Shaping a minibinder for a DUF3343 protein

The starting design is a 68-residue minibinder with two helices, and the model finds no dependable way to seat it on its target, a DUF3343 domain-containing protein from Lachnospiraceae. Nothing here is measured in a lab: the structures are predicted, and every outcome is judged from the computed interface.

Target, possibly one domain of the protein: MHQMDYYYILAFENTRDAMTALSLSREQIRALIMPIPSDISSGCGLALRFPDSTEEQILSFCQKLDFPCTLYKMVTAKVNGRRAVTKLFQQQHS

Starting binder: QREPSAEEIFDILERKFERVIAVFREIYDEAGEDEFEKMEERFSDIFRRAQALFSEFQRYLEALARSR

Folding the sequences together gives this model.
């Protein structure tokens, strides 16, 4: 099972929110913590990658969170050291 | 000079952890597709261990603050 064309990456405003989301994911969806890629943000931070789930499953998980987050779709292939990124979902407050 | 507050200690630790994250980001940025997933698994394991440590440390600092 592979998502060979793109990575699904959920970004947060701070480390604590990333840790909370990782904890919540444990019984619901496979999520791996990672540094936020420079392709997505020049700032520091942590992100979750969802390696084994459909876009619909990932969106359902994101909607359960009650803090700011942004879901990205990032092409796996690099061109000139960069991967193309598309924003799929953004939540400001709850 | 006074002892730092629990909040001050936590802020210092967060800043140091951000520097560690920045180093790992450089590694991820240079990784190709095959190495990306391998580094992700390794980072996730290290971070899970750090998360457990942060949680334990936070409980200790909260207990210390309540004893004052």
């Amino acid at each position: 099972m592979h998502q060979m064309d793109y990575y699904y990456i959920l970004a947060f405003e701070n480390t604590r929110d990333a840790m909370t989301a990782l904890s919540l994911s444990r019984e619901q969806i496979r999520a791996l913590i990672m540094p936020i890629p420079s392709d997505i943000s020049s700032g520091c931070g942590l992100a979750l990658r969802f390696p084994d789930s459909t876009e619909e499953q990932i969106l359902s998980f994101c909607q359960k969170l009650d803090f700011p987050c942004t879901l990205y779709k990032m092409v796996t292939a690099k061109v000139n050291g960069r991967r193309a990124v598309t924003k799929l979902f953004q939540q400001q407050h709850s | 000079q006074r002892e730092p507050s629990a909040e001050e200690i936590f802020d210092i630790l967060e800043r140091k952890f951000e520097r560690v994250i920045a180093v790992f980001r450089e590694i991820y940025d240079e990784a190709g597709e095959d190495e990306f997933e391998k580094m992700e698994e390794r980072f996730s394991d290290i971070f899970r261990r750090a998360q457990a440590l942060f949680s334990e440390f936070q409980r200790y600092l909260e207990a210390l603050a309540r004893s004052r």

Each round changes the baseline, the leading design at that point. Changes always refer to binder residues.

What happens with F47L+Q51A, both in the second helix? Computed binding goes up sharply, and this becomes the baseline. The binder now has a well-defined position, with Leu47 against the target's Ile33, Met34, Pro35 and Leu46, and Ala51 against its Met19. Smaller nonpolar side chains plausibly let the helix settle onto this hydrophobic surface, though neither change can be credited alone.

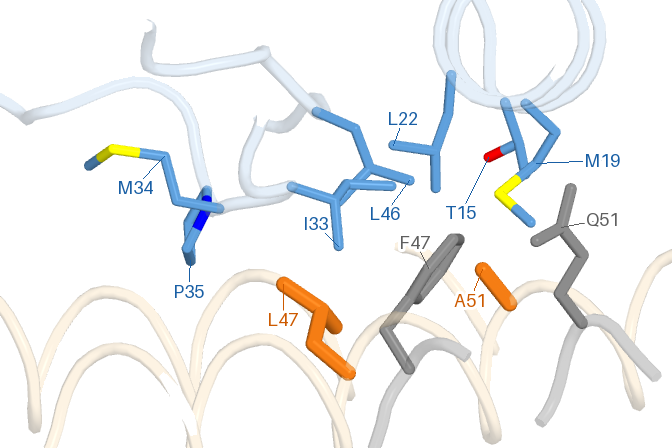
F47L+Q51A near target Met19, Ile33, Met34, Pro35 and Leu46, with old side chains gray, new ones orange and target residues blue. The close-ups each come from a single predicted structure, whose polar contacts are dashed; the text follows the consensus of the predictions, so the two can differ.

How does R25F+A52V fare, with a change in each helix? It scores far below the baseline, and its placement becomes uncertain. Arg25 of the binder lies along target Pro35, Pro37 and Ser38 and hydrogen-bonds to the backbone of Ile36, Ser41, Ser42 and Gly43. A phenylalanine side chain cannot make those bonds. That seems the likelier cause, as binder Ala52 only grazes target Met19, but valine could also crowd that spot.

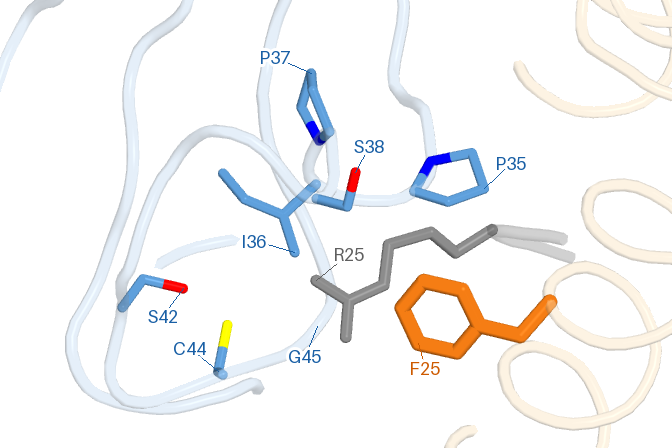
R25F beside target Pro35, Ile36, Pro37, Ser38 and Ser42.

What about Y28H+E33F, again spanning both helices? The score is about level, so the baseline stays. Binder Tyr28 rests on target Met34 and Pro35, whereas histidine touches Met34 and Pro37 and hydrogen-bonds with Tyr7 and Arg83. Binder Glu33 only skims target Tyr7 and Thr76, while phenylalanine presses against both and against Arg49. These gains may be offset by binder Leu47 losing target Pro35 and Leu46.

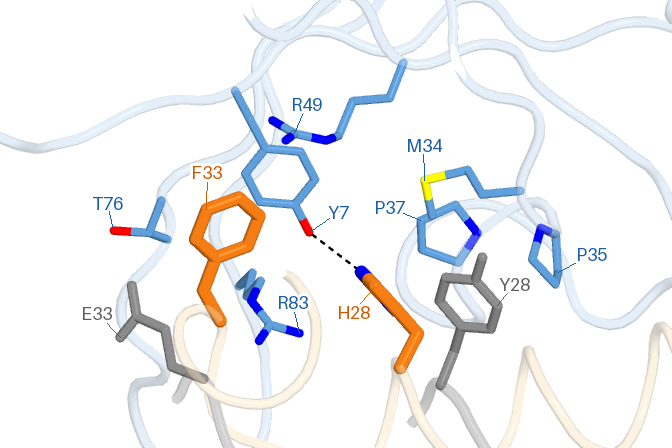
Y28H+E33F among target Tyr7, Met34, Pro37, Arg49, Thr76 and Arg83.

Where does F24E+Y28T, in the first helix, take the design? The modelled interaction gets much weaker, with no reliable docking. Binder Phe24 brushes target Pro35, and Tyr28 covers both Pro35 and Met34. Trading these rings for a charge and a short polar side chain probably leaves the nonpolar patch poorly matched.

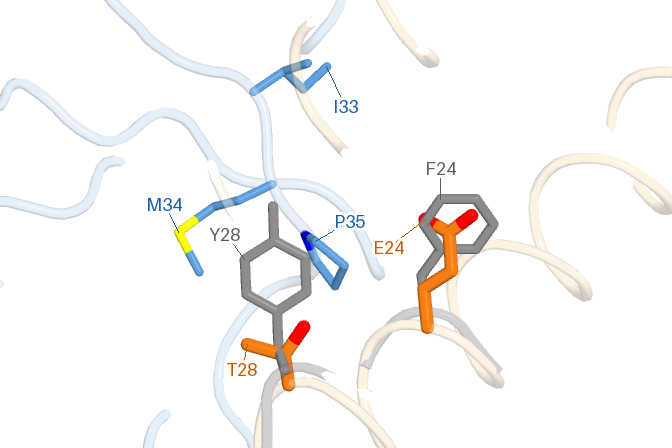
F24E+Y28T next to target Ile33, Met34 and Pro35.

And Y28H by itself? Computed binding drops steeply. Histidine keeps target Met34 but gives up Pro35, and binder Arg25 loses target Pro37. The smaller, more polar ring seems a poor cover for this patch, so the earlier level result apparently depended on having Phe33 in the binder too.

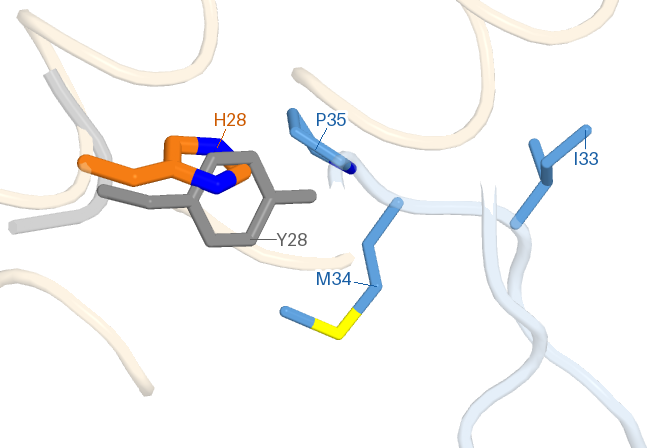
Y28H beside target Ile33, Met34 and Pro35.

What comes of F24L+R25G+R48F? It scores well below the baseline and has no settled position. The changes disturb the binder's light touch on target Pro35, its hydrogen bonds to the target loop, and the contact of its Arg48 with target Leu22. Glycine both removes the bonding side chain and tends to loosen a helix, making it a suspect, though not an isolated one.

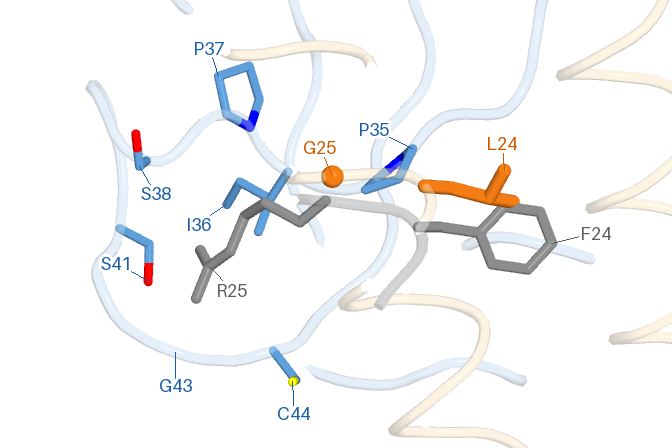
F24L and R25G by target Pro35, Ile36, Ser38, Ser41 and Gly43.

How does the interface respond to R25A+D29A+L47F? Computed binding falls a long way, and the model cannot place the binder with confidence. Alanines remove the side-chain bonds from binder Arg25 to the target loop and from Asp29 to target Ser38, while position 47 regains its original bulky ring. Any of these could contribute.

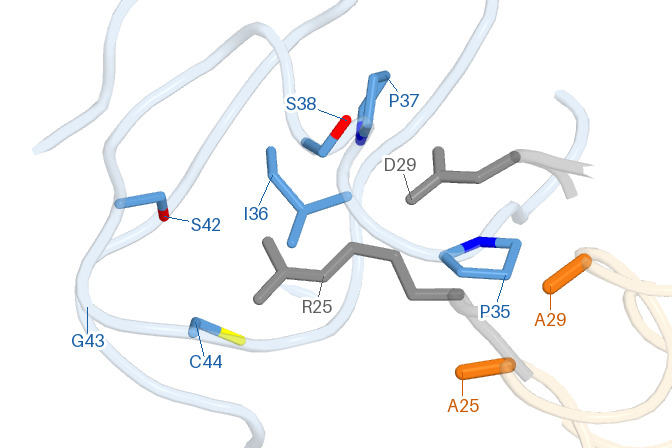
R25A and D29A by target Ile36, Pro37, Ser38, Ser42 and Gly43.

What does R25K do? The modelled interaction is essentially unchanged, and the baseline keeps arginine. Like arginine, lysine lies along target Pro35 and Ser38 and hydrogen-bonds to the backbone of Ile36, Ser41 and Gly43. This suggests that the loop accepts a long side chain with a positive, hydrogen-donating tip, whichever residue supplies it.

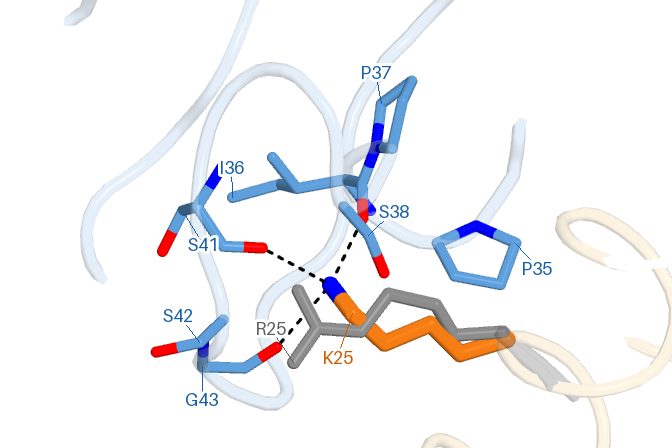
R25K with target Pro35, Ile36, Ser38, Ser41, Ser42 and Gly43.

Where does E18N+A22M+S55D land? It scores above the baseline and replaces it. In the binder's first helix, Glu18 and Ala22 hardly reach target Cys44, but asparagine and methionine both sit against it. In the second, Ser55 only skims target Thr15 and Met19, while aspartate forms a salt bridge with Arg16. Closer packing and charge pairing may both help, and their shares are unknown.

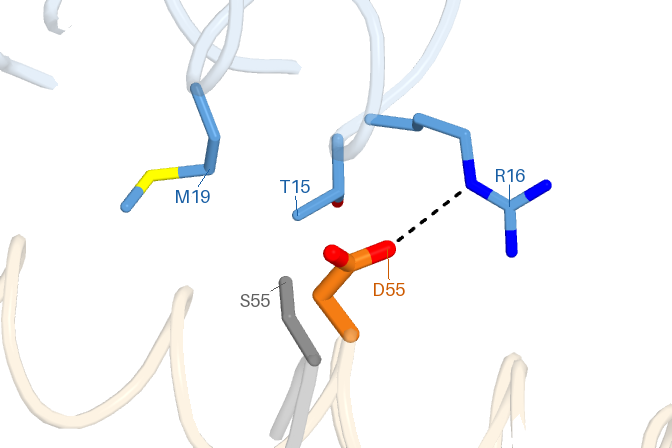
S55D near target Thr15, Arg16 and Met19.

What does Y28H do on this baseline? Computed binding goes down. Histidine again holds target Met34 without Pro35. Binder Ile21 and Phe43 come into contact with that proline, but apparently do not make up for the tyrosine.

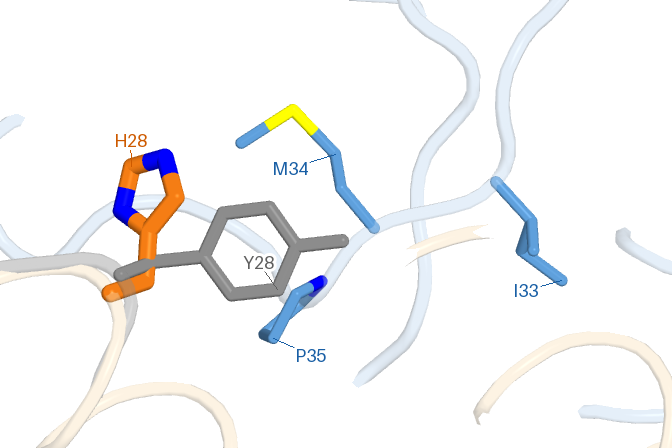
Y28H near target Ile33, Met34 and Pro35.

What is the effect of F24I, in the first helix? The modelled interaction gets stronger, and the change is carried forward. Where phenylalanine only grazed target Pro35, isoleucine nestles against it, and binder Ile21 joins in. The backbone of binder Ala31 also gains a hydrogen bond to target Lys78, although binder Glu41 and Ser44 lose target Leu32. A compact, branched side chain seems to fit the proline better than a large ring.

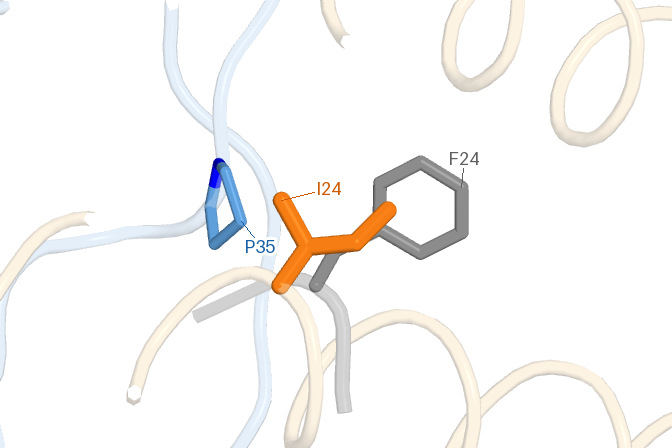
F24I beside target Pro35.

How does Y28H+Q58D compare? It scores far below the baseline. Asp58 turns a faint contact with target Arg16 into a salt bridge, but His28 exchanges target Pro35 for Pro37, and binder Phe36 loses target Tyr7 and Arg49. Given its showing alone, histidine is the likelier cause, and the added charge pair does not rescue the design.

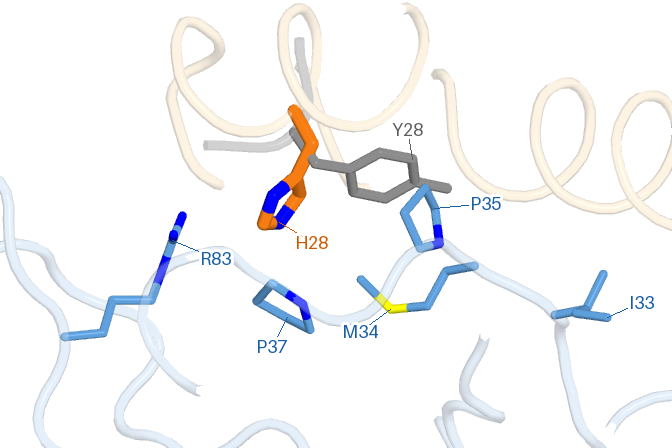
Y28H with target Met34, Pro35, Pro37 and Arg83.

And Y28H+E62D? Computed binding goes down heavily. Histidine again lacks tyrosine's contact with target Pro35. Binder Glu62, in the second helix, forms a salt bridge with target Arg16, which the shorter aspartate does not hold here. The pair cannot tell us whether that loss adds to the cost.

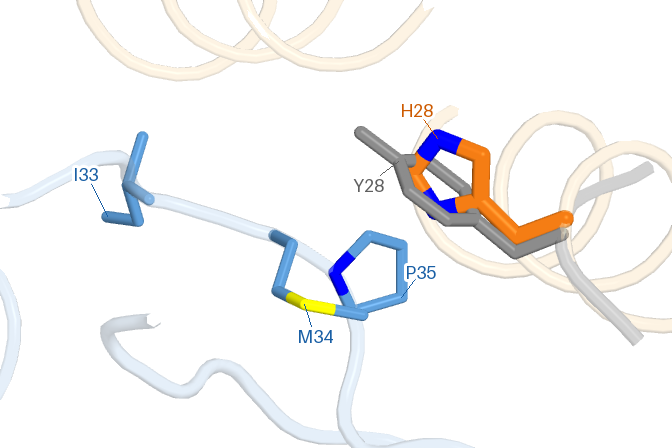
Y28H alongside target Ile33, Met34 and Pro35.

What does E33F do alone? The modelled interaction becomes much weaker. Glutamate rests on target Thr76, whereas phenylalanine meets Tyr7, Met34, Pro37 and Met74. Meanwhile binder Ile21 loses target Cys44, and Asp29 loses its backbone bond to target Lys78. With Tyr28 still in the binder, the extra ring may nudge the first helix out of place, so a broader local contact need not mean a better interface.

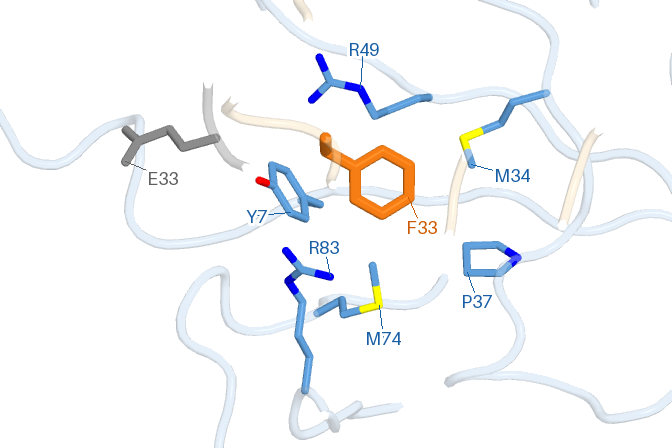
E33F near target Tyr7, Met34, Pro37 and Met74, with the old binder laid onto the new pose.

And E62D alone? The score holds about steady, and the baseline is retained. This time aspartate keeps the salt bridge that glutamate makes with target Arg16. Either acid can apparently serve, which points to histidine as the main problem in Y28H+E62D.

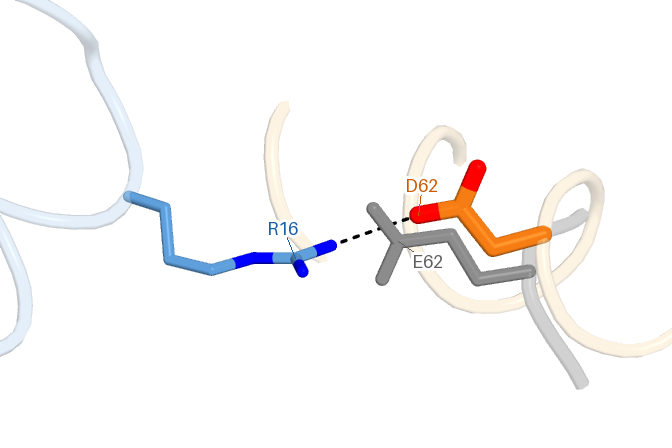
E62D with target Arg16.

What follows from F17L+D34S+E62D? Computed binding goes down by a wide margin. Binder Phe17, in the first helix, spans target Thr15 and Leu46, but leucine only brushes Thr15. Position 34 makes no lasting contact as either residue, and Asp62 loses target Arg16. Since E62D alone is tolerated, the missing ring is a reasonable suspect, though an indirect effect of Ser34 remains possible.

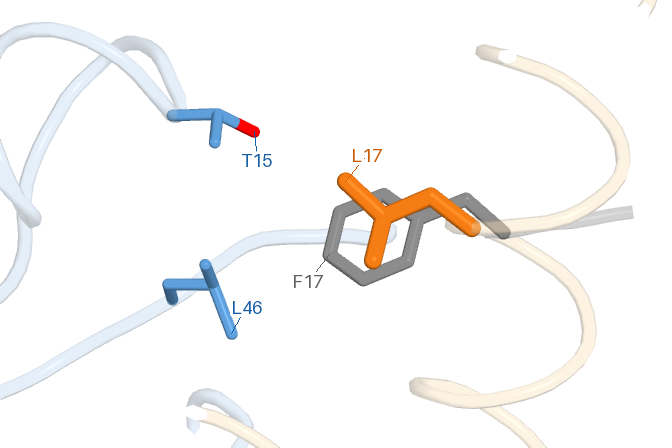
F17L by target Thr15 and Leu46.

What about S44L+L47Q, in the second helix? The design scores far below the baseline and loses its defined placement. Binder Ser44 hydrogen-bonds to the backbone of target Ile33, which a leucine side chain cannot do. Glutamine puts a polar amide where Leu47 meets target Ile33, Met34, Pro35 and Leu46. Both look like chemical mismatches, and either could account for the result.

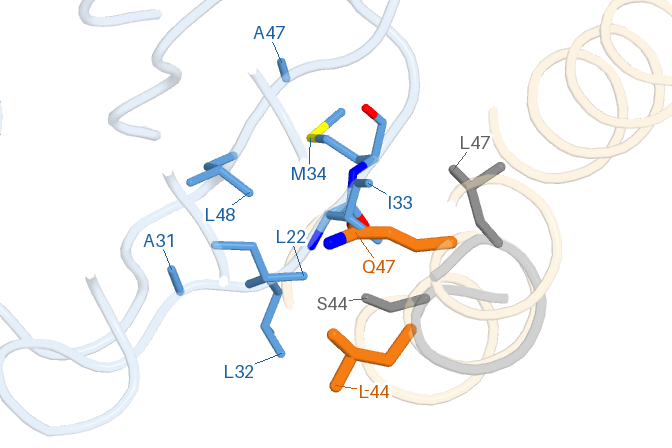
S44L+L47Q near target Leu32, Ile33 and Met34, with the variant laid onto the earlier design's pose.

How does F36Y+F54V+R59K turn out, all in the second helix? Computed binding hardly moves, so the baseline stands. Tyr36 keeps phenylalanine's contacts with target Tyr7, Met34 and Arg49 and adds Met74. Val54 gives up target Thr15, and Lys59 leaves target Arg16, which the binder's arginine touched despite their shared positive charge. Those contacts may be dispensable, or gains and losses may cancel.

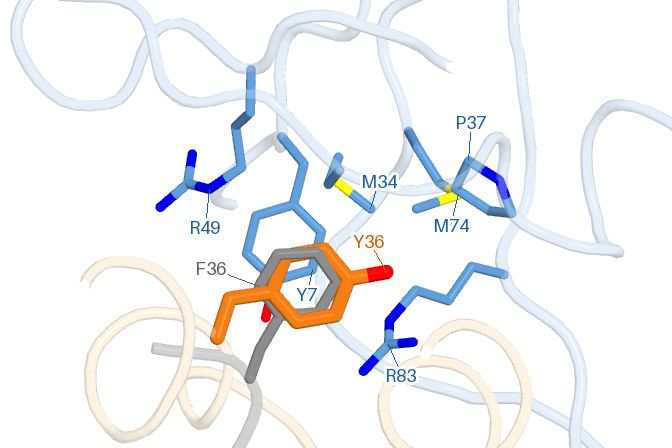
F36Y among target Tyr7, Met34, Arg49 and Met74.

What happens with R2T+Y28H? The modelled interaction is far weaker. Binder position 2, in a loop, stays clear of the target with either residue. His28 touches target Met34 and Pro37 but not Pro35, and binder Phe36 loses target Tyr7 and Arg49, again implicating the histidine.

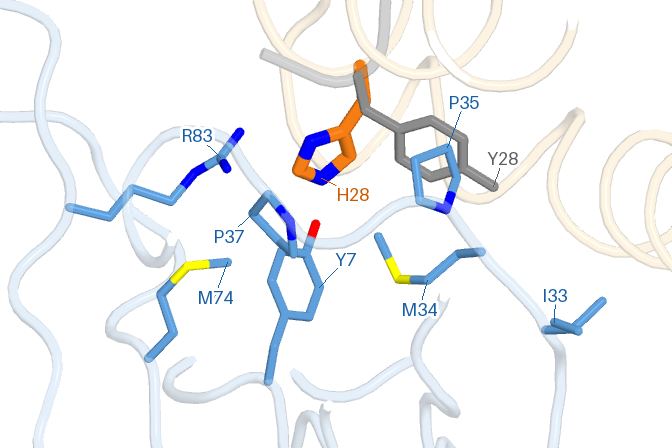
Y28H with target Tyr7, Met34, Pro35, Pro37 and Arg83.

The best design overall carries E18N+A22M+F24I+F47L+Q51A+S55D. It scores far above the start, and its interface is predicted with confidence.

Final binder: QREPSAEEIFDILERKFNRVIMVIREIYDEAGEDEFEKMEERFSDILRRAAALFDEFQRYLEALARSR

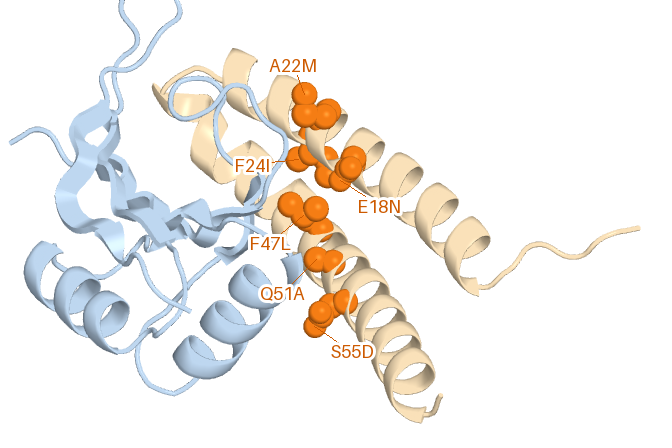
The whole final complex, with the target pale blue, the binder pale orange and side chains that differ from the start as orange spheres.

So what does this target want? The predictions favor nonpolar cover over its Met34, Pro35 and Leu46, supplied by binder Ile21, Ile24, Tyr28 and Leu47, with Phe17 and an aromatic residue at 36 alongside. Shape matters: isoleucine outscores phenylalanine at 24, and tyrosine outscores histidine at 28 whenever that is the only difference. Leucine at 47 and a small alanine at 51 are favored as a pair.

The target loop from Ile36 to Gly43 appears to want backbone hydrogen bonds from arginine or lysine at binder position 25. Binder Asp29 and Ser44 add polar contacts, though neither is tested alone. Asn18 and Met22 by target Cys44 and Asp55 by target Arg16 are favored as a group, and either acid serves at binder position 62.

The predictions argue against histidine at binder position 28 or phenylalanine at 33 on its own. With less certainty, because the changes came in combinations, they also discourage losing the basic side chain at 25, shrinking Phe17, enlarging Ser44, or putting polar residues at 24 or 47.